Scientist: What is the target?

Colleague: A PqqD family protein from Mycoplasmatota, or possibly one domain of it. The site is mostly helical, with a loop between the helical stretches, and mixes hydrophobic and charged side chains.

Scientist: The target sequence is MKIKSDYVIKSIGEDIVVVPVKDEAVRFNGIISLNKTGQFLFKTLQNYDLEEGDLLKIVLDTYDVDEARAKKDIHTFIKKCQKHGLFN

The starting binder, a 116-residue nanobody, is QVQLVESGGGLVRTGGSLRLSCAASGSISSHAIRKWYRQAPGLQREWIATILPGGRTEYASSVEGRFTGSRENEETVYLYLNNLEPEDTAVYYCEVIIIRIMRSYWGQGTQVTVSS

Folding the sequences together gives this model.
Amino acid sequence: MKIKSDYVIKSIGEDIVVVPVKDEAVRFNGIISLNKTGQFLFKTLQNYDLEEGDLLKIVLDTYDVDEARAKKDIHTFIKKCQKHGLFN
Amino acid sequence: QVQLVESGGGLVRTGGSLRLSCAASGSISSHAIRKWYRQAPGLQREWIATILPGGRTEYASSVEGRFTGSRENEETVYLYLNNLEPEDTAVYYCEVIIIRIMRSYWGQGTQVTVSS
């Protein structure tokens, strides 16, 4: 999985949102807000082609969370990206 | 700061085998992305192997079936070079990508020379 380069993250006030660039902006009319973990996963998947198992290892290395919570958060994030067509 | 040291290079005959190692020191993630590259004289650096955090490995077509990457522990990865050919003569480099800080580091390289 890798996130398209056609999207960037922006700070709007206290919120972190995903916004499209150029041609993708014509088709994209929703706002995707990200928490801190979502921002990290977005940046990670924009730079590296990784699978859920890879992301789990990275999240457990980066945050003090249990494995069950990390799996759930990663799965939720991936579903959100799939729903909005963010993956290549 | 992260420091990488490749080792295990040397002179070997065609058909021979070598084990390269890449040892990292400093603050490194236990599940960093580890990559192997090589550079023959006068050529561009060529990606040859990736060892992913989840345990998956990926290879360039030029070495697939002959080279095997593995993770020994948090600091050390290996590259097993089998059925070596003169065309495999190069300096072999490792890269570590620490995703937590979005940084990569490189080793100094180890020379592999394959004689006919």
């Amino acid at each position: 999985m890798k996130i398209k380069s056609d999207y960037v993250i922006k700070s709007i006030g206290e919120d972190i949102v995903v916004v499209p660039v150029k041609d993708e902006a014509v088709r994209f009319n929703g706002i995707i807000s990200l928490n801190k973990t979502g921002q990290f996963l977005f940046k990670t998947l924009q730079n590296y082609d990784l699978e859920e198992g890879d992301l789990l290892k990275i999240v457990l290395d980066t945050y003090d969370v249990d494995e069950a919570r990390a799996k759930k958060d990663i799965h939720t994030f991936i579903k959100k990206c799939q729903k909005h067509g963010l993956f290549n | 700061q992260v420091q990488l040291v490749e080792s295990g290079g040397g002179l070997v005959r065609t058909g021979g085998s070598l084990r390269l190692s890449c040892a990292a020191s400093g603050s490194i993630s236990s599940h960093a992305i580890r990559k192997w590259y090589r550079q023959a004289p006068g050529l561009q650096r060529e990606w040859i192997a990736t060892i992913l955090p989840g345990g998956r490995t990926e290879y360039a077509s030029s070495v697939e079936g002959r080279f095997t990457g593995s993770r020994e522990n948090e600091e050390t990865v290996y590259l097993y070079l089998n059925n070596l050919e003169p065309e495999d003569t190069a300096v072999y480099y490792c890269e570590v990508i620490i995703i937590r800080i979005m940084r990569s580091y490189w080793g100094q390289g180890t020379q592999v020379t394959v004689s006919s």

How does it sit?

Colleague: The structures and binding effects all come from a model, with nothing measured. Numbering runs sequentially along each chain, without an antibody scheme. The binder's CDR1 meets target K57 and D61, CDR2 lies by E51, D54 and I58, and CDR3 covers a patch including F40, T44 and Y48. Each step makes one replacement in the baseline, the best binder so far.

Scientist: Should P53Y, in CDR2, be avoided?

Colleague: Yes, predicted binding drops. The proline rests against target D54 and I58, whereas the tyrosine variant has no reliable pose. The large ring may not fit, or the loop may need proline's rigidity. The starting design stays the baseline.

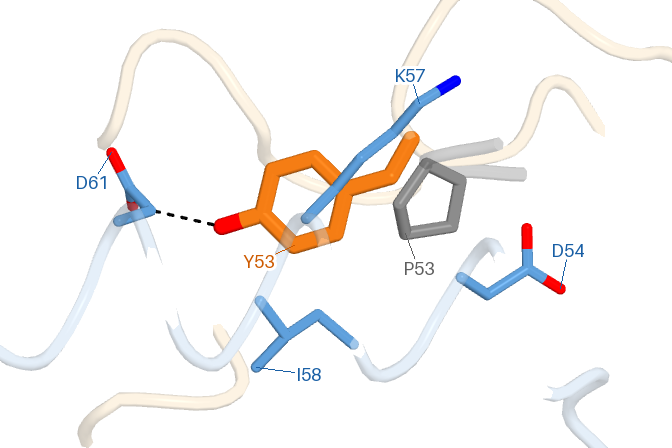
P53Y near target D54, K57, I58 and D61, with the old side chain gray, the new one orange and target residues blue. In every panel, a dashed line is a polar contact in that particular model; the discussion ignores those that don't recur across predictions.

Scientist: Frankly, is P53N bad news for binding?

Colleague: Yes, predicted binding suffers badly. Asparagine is much smaller than tyrosine, yet no dependable pose replaces proline's packing on target D54 and I58. Bulk alone seems an incomplete explanation.

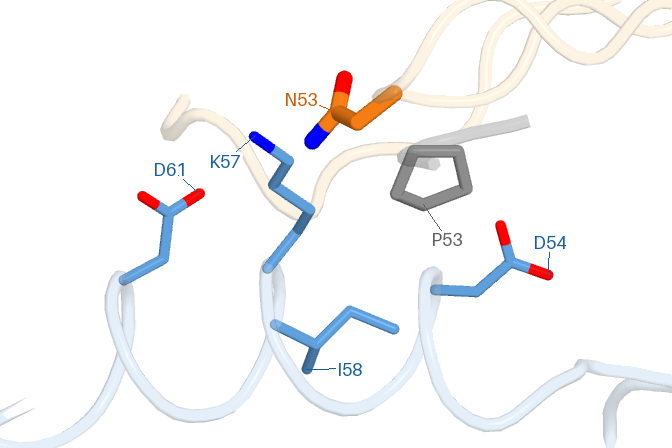
P53N laid onto the earlier design's pose, with target D54, K57, I58 and D61.

Scientist: What's G55D likely to do?

Colleague: Likely nothing; the prediction is about level. Neither glycine nor aspartate makes steady target contact at this CDR2 position, so the charge presumably has little to act on. The baseline keeps glycine.

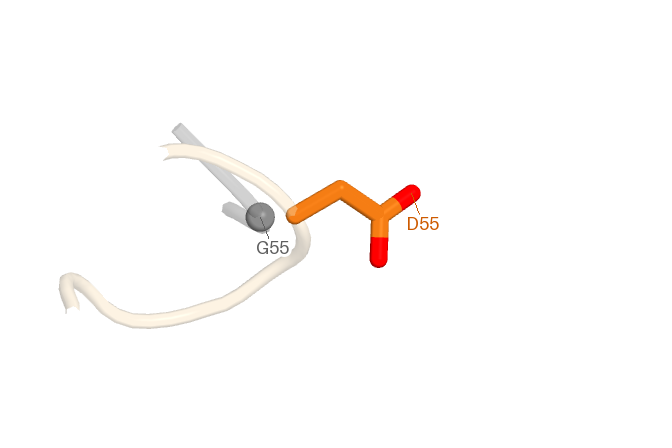
G55D, with no target residue close enough to draw.

Scientist: Before I put H31K on the order sheet, does it hurt binding?

Colleague: Yes, binding is predicted to suffer. This CDR1 histidine lies against target K57 and D61, and its backbone hydrogen-bonds to D61. Lysine could in principle pair with D61, but might be repelled by K57. Its placement is too uncertain to tell.

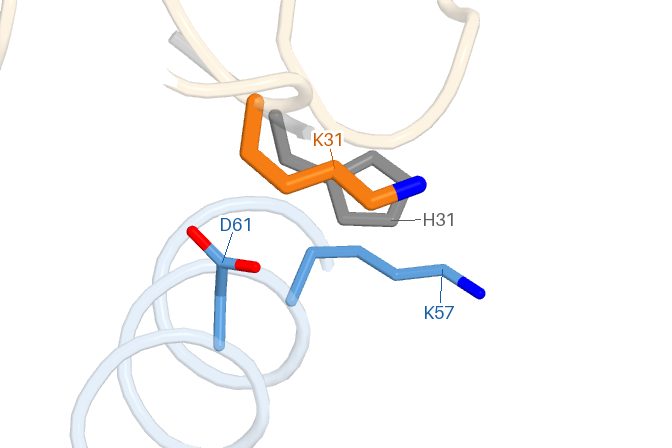
H31K beside target K57 and D61.

Scientist: Should we avoid I99V, in CDR3?

Colleague: No, it boosts predicted binding and becomes the baseline. Isoleucine touches target F40, T44, Y48 and I58; valine, one carbon smaller, keeps all but F40. It may settle more comfortably into this largely hydrophobic patch, though the contacts alone don't explain the gain.

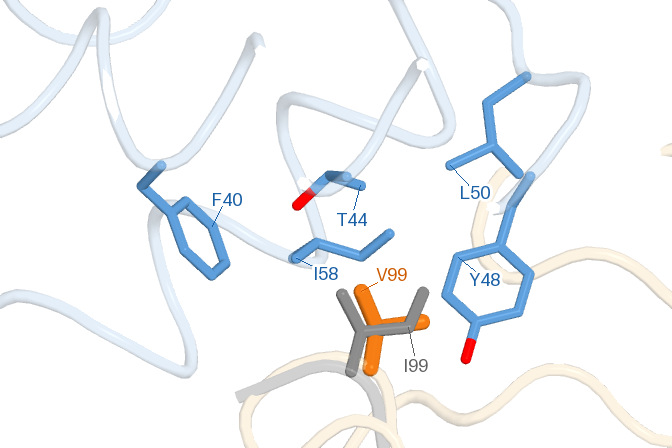
I99V among target F40, T44, Y48, L50 and I58.

Scientist: Is G54E bad news?

Colleague: Yes, the model expects much weaker binding. The backbone of binder G54 hydrogen-bonds to target D54, and with glutamate there is no trustworthy pose. Adding a negative charge near target D54 and E51 is a plausible cause.

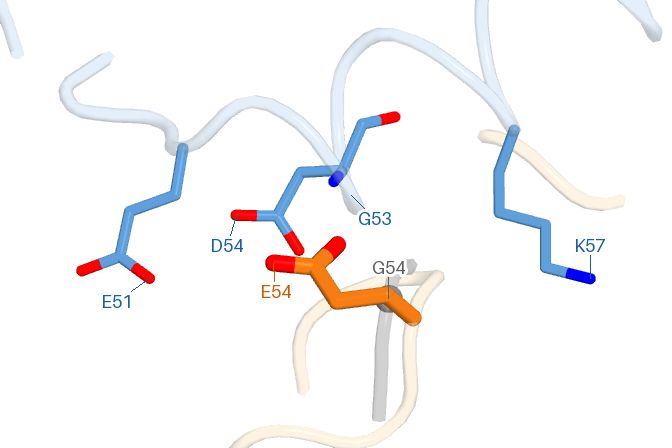
G54E laid onto the earlier design's pose, with target E51, G53, D54 and K57.

Scientist: What's the likely effect of P53A?

Colleague: A sharp fall in predicted binding. In this baseline, proline nestles against target D54, K57 and I58, while the alanine variant can't be placed with confidence. Alanine is unlikely to crowd anything, which suggests the ring itself matters, for packing or loop shape.

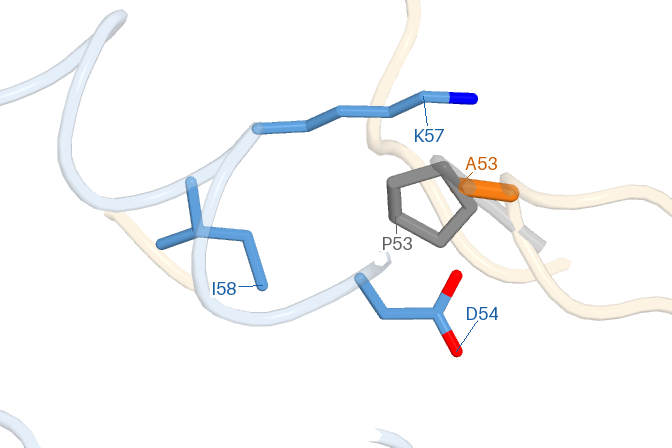
P53A beside target D54, K57 and I58.

Scientist: Before I order R56L, will it hurt?

Colleague: Yes, severely, according to the prediction. This CDR2 arginine leans on target E51 and forms a salt bridge with D54. Leucine yields no reliable pose, probably because a shorter, uncharged side chain can't complement that acidic patch.

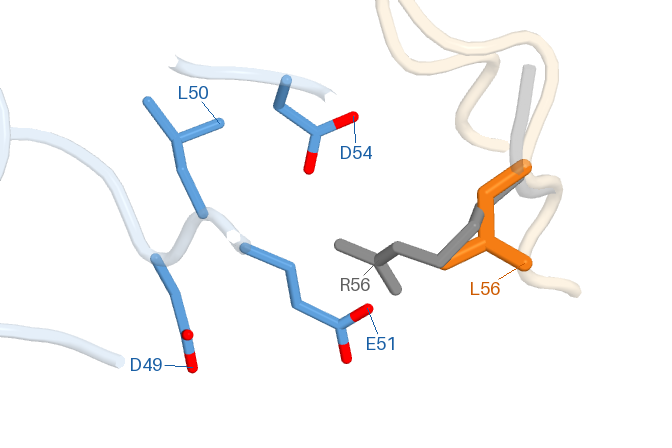
R56L laid onto the earlier design's pose, with target D49, L50, E51 and D54.

Scientist: Should H31K be avoided now that the baseline has V99?

Colleague: Yes, predicted binding drops steeply. Here histidine contacts target K57 and D61, hydrogen-bonding to D61 through both backbone and side chain. Lysine again leaves the pose uncertain, so a nearby acid is no guarantee that a positive charge will help.

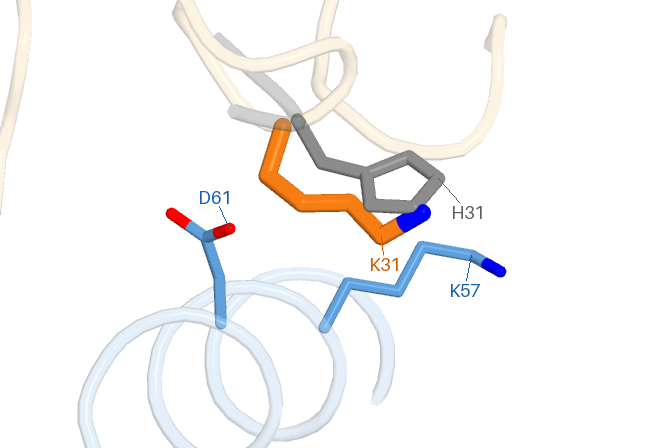
H31K in the V99 background, with target K57 and D61.

Scientist: Honestly, is L52M bad news?

Colleague: Yes, binding suffers in the model. This CDR2 leucine only grazes target L50 and D54, and the more flexible methionine merely adds a brush with D49. Such faint contacts don't account for the loss.

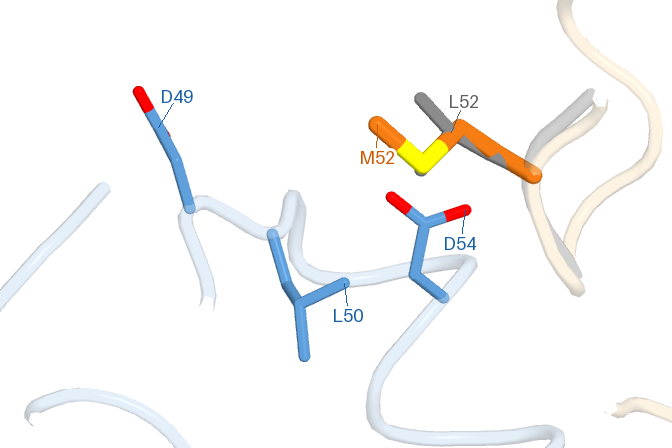
L52M near target D49, L50 and D54.

Scientist: What's G54V likely to do?

Colleague: Very little, by the prediction, so the baseline stands. Valine keeps glycine's backbone hydrogen bond to target D54 and adds packing against target G53 and D54, but binder R56 loses touch with E51. Those changes may cancel. Since a side chain fits here, glutamate's problem was more likely its charge or length.

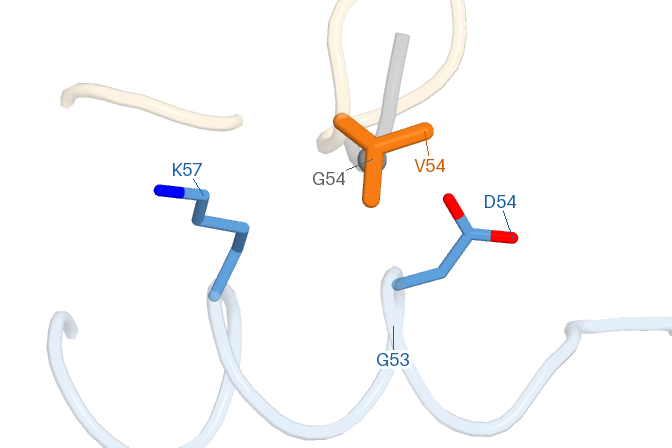
G54V beside target G53, D54 and K57.

Scientist: Before M102L goes on the order sheet, does it hurt binding?

Colleague: Yes, weaker binding is predicted. This CDR3 methionine lies against target K43 and T44, whereas leucine only skims N47 and Y48. Both are hydrophobic, so the branched leucine probably has the wrong reach or shape.

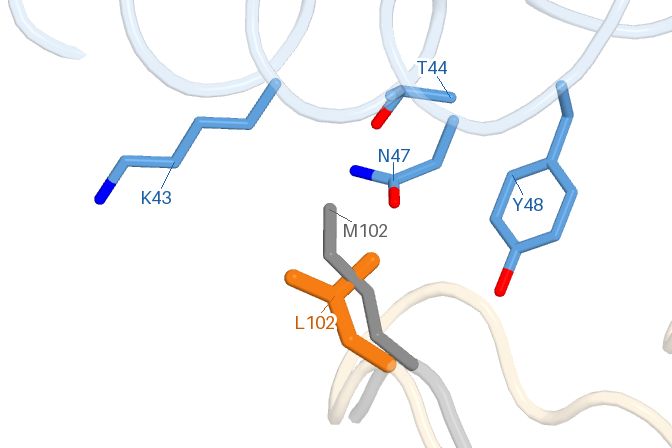
M102L near target K43, T44, N47 and Y48.

Scientist: Should we avoid P53Y on the V99 baseline?

Colleague: Yes, computed binding drops heavily. Proline's fit against target D54, K57 and I58 again gives way to an uncertain pose. The change in CDR3 hasn't made tyrosine acceptable in CDR2.

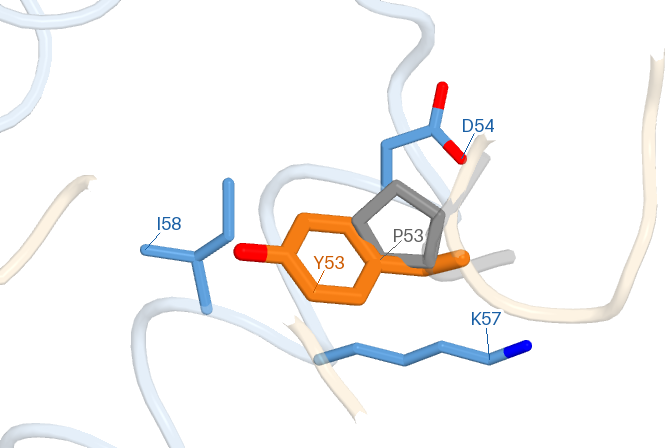
P53Y in the V99 background, with target D54, K57 and I58.

Scientist: Is M102F bad news for binding?

Colleague: No, good news: predicted binding rises. Phenylalanine keeps methionine's contacts with target K43 and T44 and also reaches F40 and Y48. A broad, flat ring seems to suit those aromatic neighbors and the hydrocarbon part of the lysine. The baseline now carries V99 and F102.

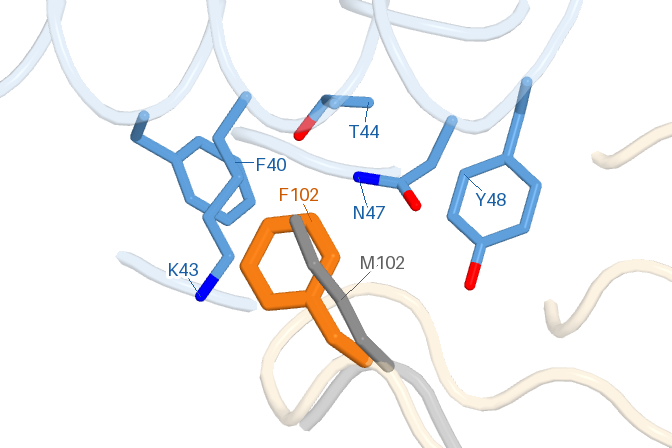
M102F among target F40, K43, T44, N47 and Y48.

Scientist: What would you expect from H31S?

Colleague: Stronger predicted binding, so it joins the baseline. Histidine here touches target K57 and makes a backbone hydrogen bond to D61. Serine sits against K57, I58 and D61 and hydrogen-bonds to D61, while binder R100 gains a salt bridge to that same aspartate. The small side chain may let both loops close around it.

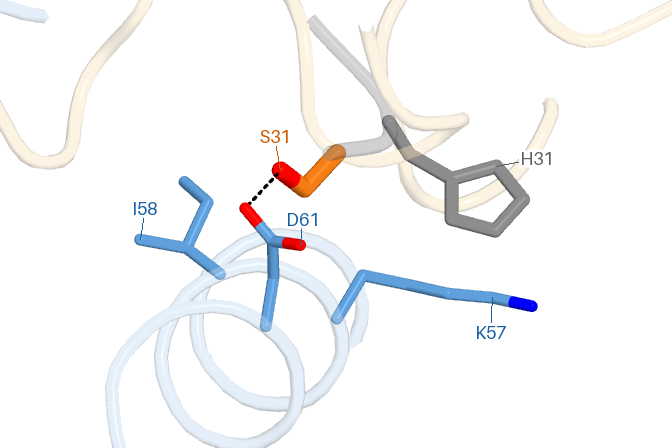
H31S beside target K57, I58 and D61.

Scientist: Before I order S31T, does it cost any binding?

Colleague: Yes, the model expects a loss. Threonine preserves serine's packing on target K57, I58 and D61 and the hydrogen bond, but binder R100 loses its salt bridge to D61. The extra methyl may disturb the local geometry, so a conservative replacement can cost a neighbor its contact.

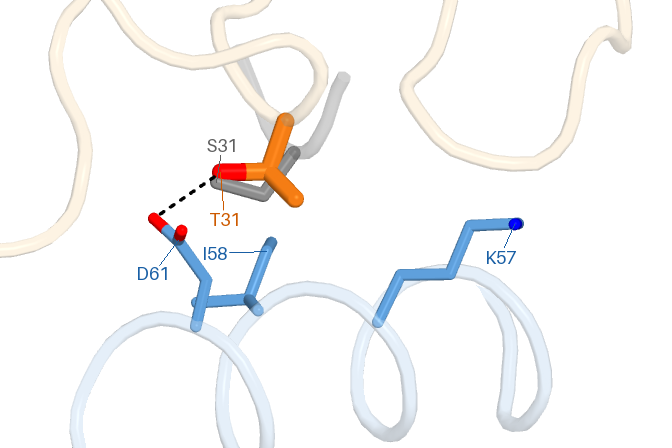
S31T beside target K57, I58 and D61.

Scientist: Should F102Y be avoided?

Colleague: Yes, predicted binding falls. Tyrosine retains phenylalanine's packing on target F40, K43 and T44 and adds hydrogen bonds to T44 and the F40 backbone, but gives up Y48. Those bonds may not repay the lost packing and the cost of pulling a hydroxyl out of water.

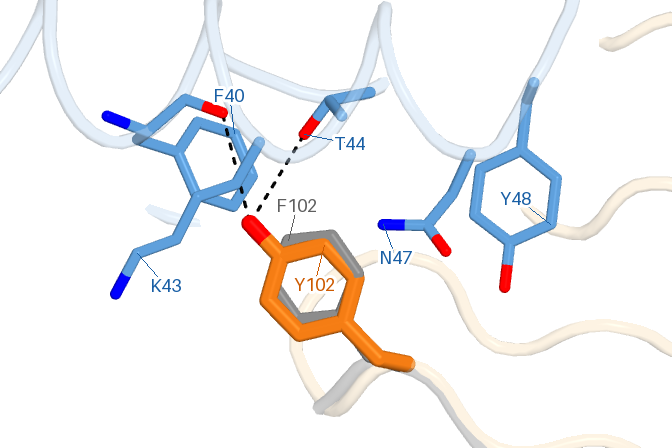
F102Y among target F40, K43, T44, N47 and Y48.

Scientist: Frankly, is S31D bad news?

Colleague: Yes, modelled binding suffers. Aspartate still touches target K57, I58 and D61, but swaps serine's hydrogen bond for a like charge beside D61. Binder S29 loses its hydrogen bond to D61, and R100 its salt bridge. A new hydrogen bond from binder S30 to target K57 apparently can't offset that.

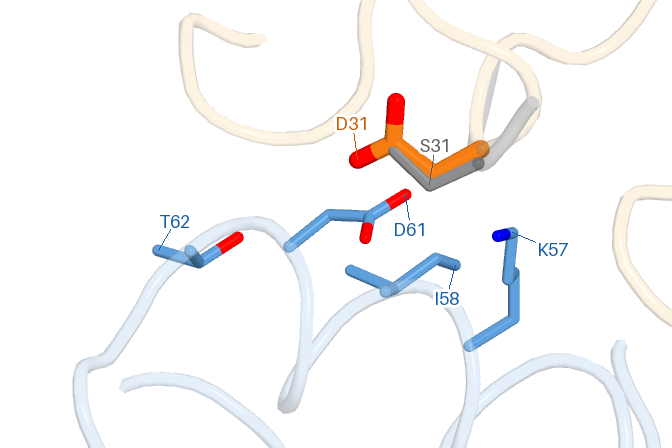
S31D near target K57, I58, D61 and T62.

Scientist: What's P53R likely to do?

Colleague: Likely diminish binding greatly, the model says. Proline packs against target D54, K57 and I58, and arginine gives no credible pose despite the nearby acid. As with tyrosine, asparagine and alanine, losing proline's compact, rigid ring is the simplest explanation.

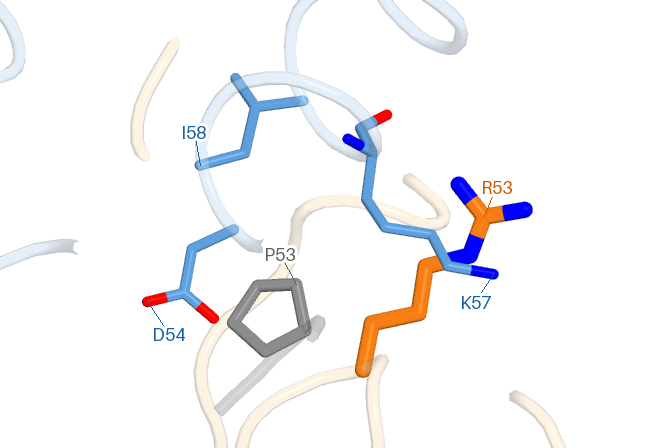
P53R laid onto the earlier design's pose, with target D54, K57 and I58.

Scientist: Which design comes out best overall?

Colleague: The one combining I99V, M102F and H31S. It is predicted to bind far better than the start, with a confidently modelled interface. Its sequence is QVQLVESGGGLVRTGGSLRLSCAASGSISSSAIRKWYRQAPGLQREWIATILPGGRTEYASSVEGRFTGSRENEETVYLYLNNLEPEDTAVYYCEVIIVRIFRSYWGQGTQVTVSS

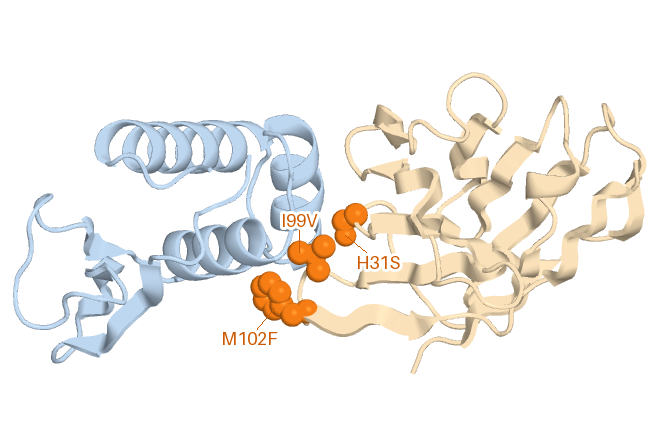
The final complex, with the target pale blue, the binder pale orange and side chains that differ from the start as orange spheres.

Scientist: So what does this target want from a binder?

Colleague: The predictions favor hydrophobic side chains of the right shape over target F40, T44 and Y48: valine at binder 99 and phenylalanine at 102, with I33 and I97 also resting on Y48. Around target D61, they favor a small hydroxyl side chain, serine at 31, alongside a hydrogen bond from S29 and a salt bridge from R100. By target D54, they favor the binder's rigid P53, positively charged R56 and a backbone hydrogen bond from position 54, where glycine or valine serves.

They argue against replacing P53 or R56, and against placing acids beside the target's acids, as at binder 31 and 54. Lysine or threonine at 31, methionine at 52, and leucine or tyrosine at 102 also lower predicted binding.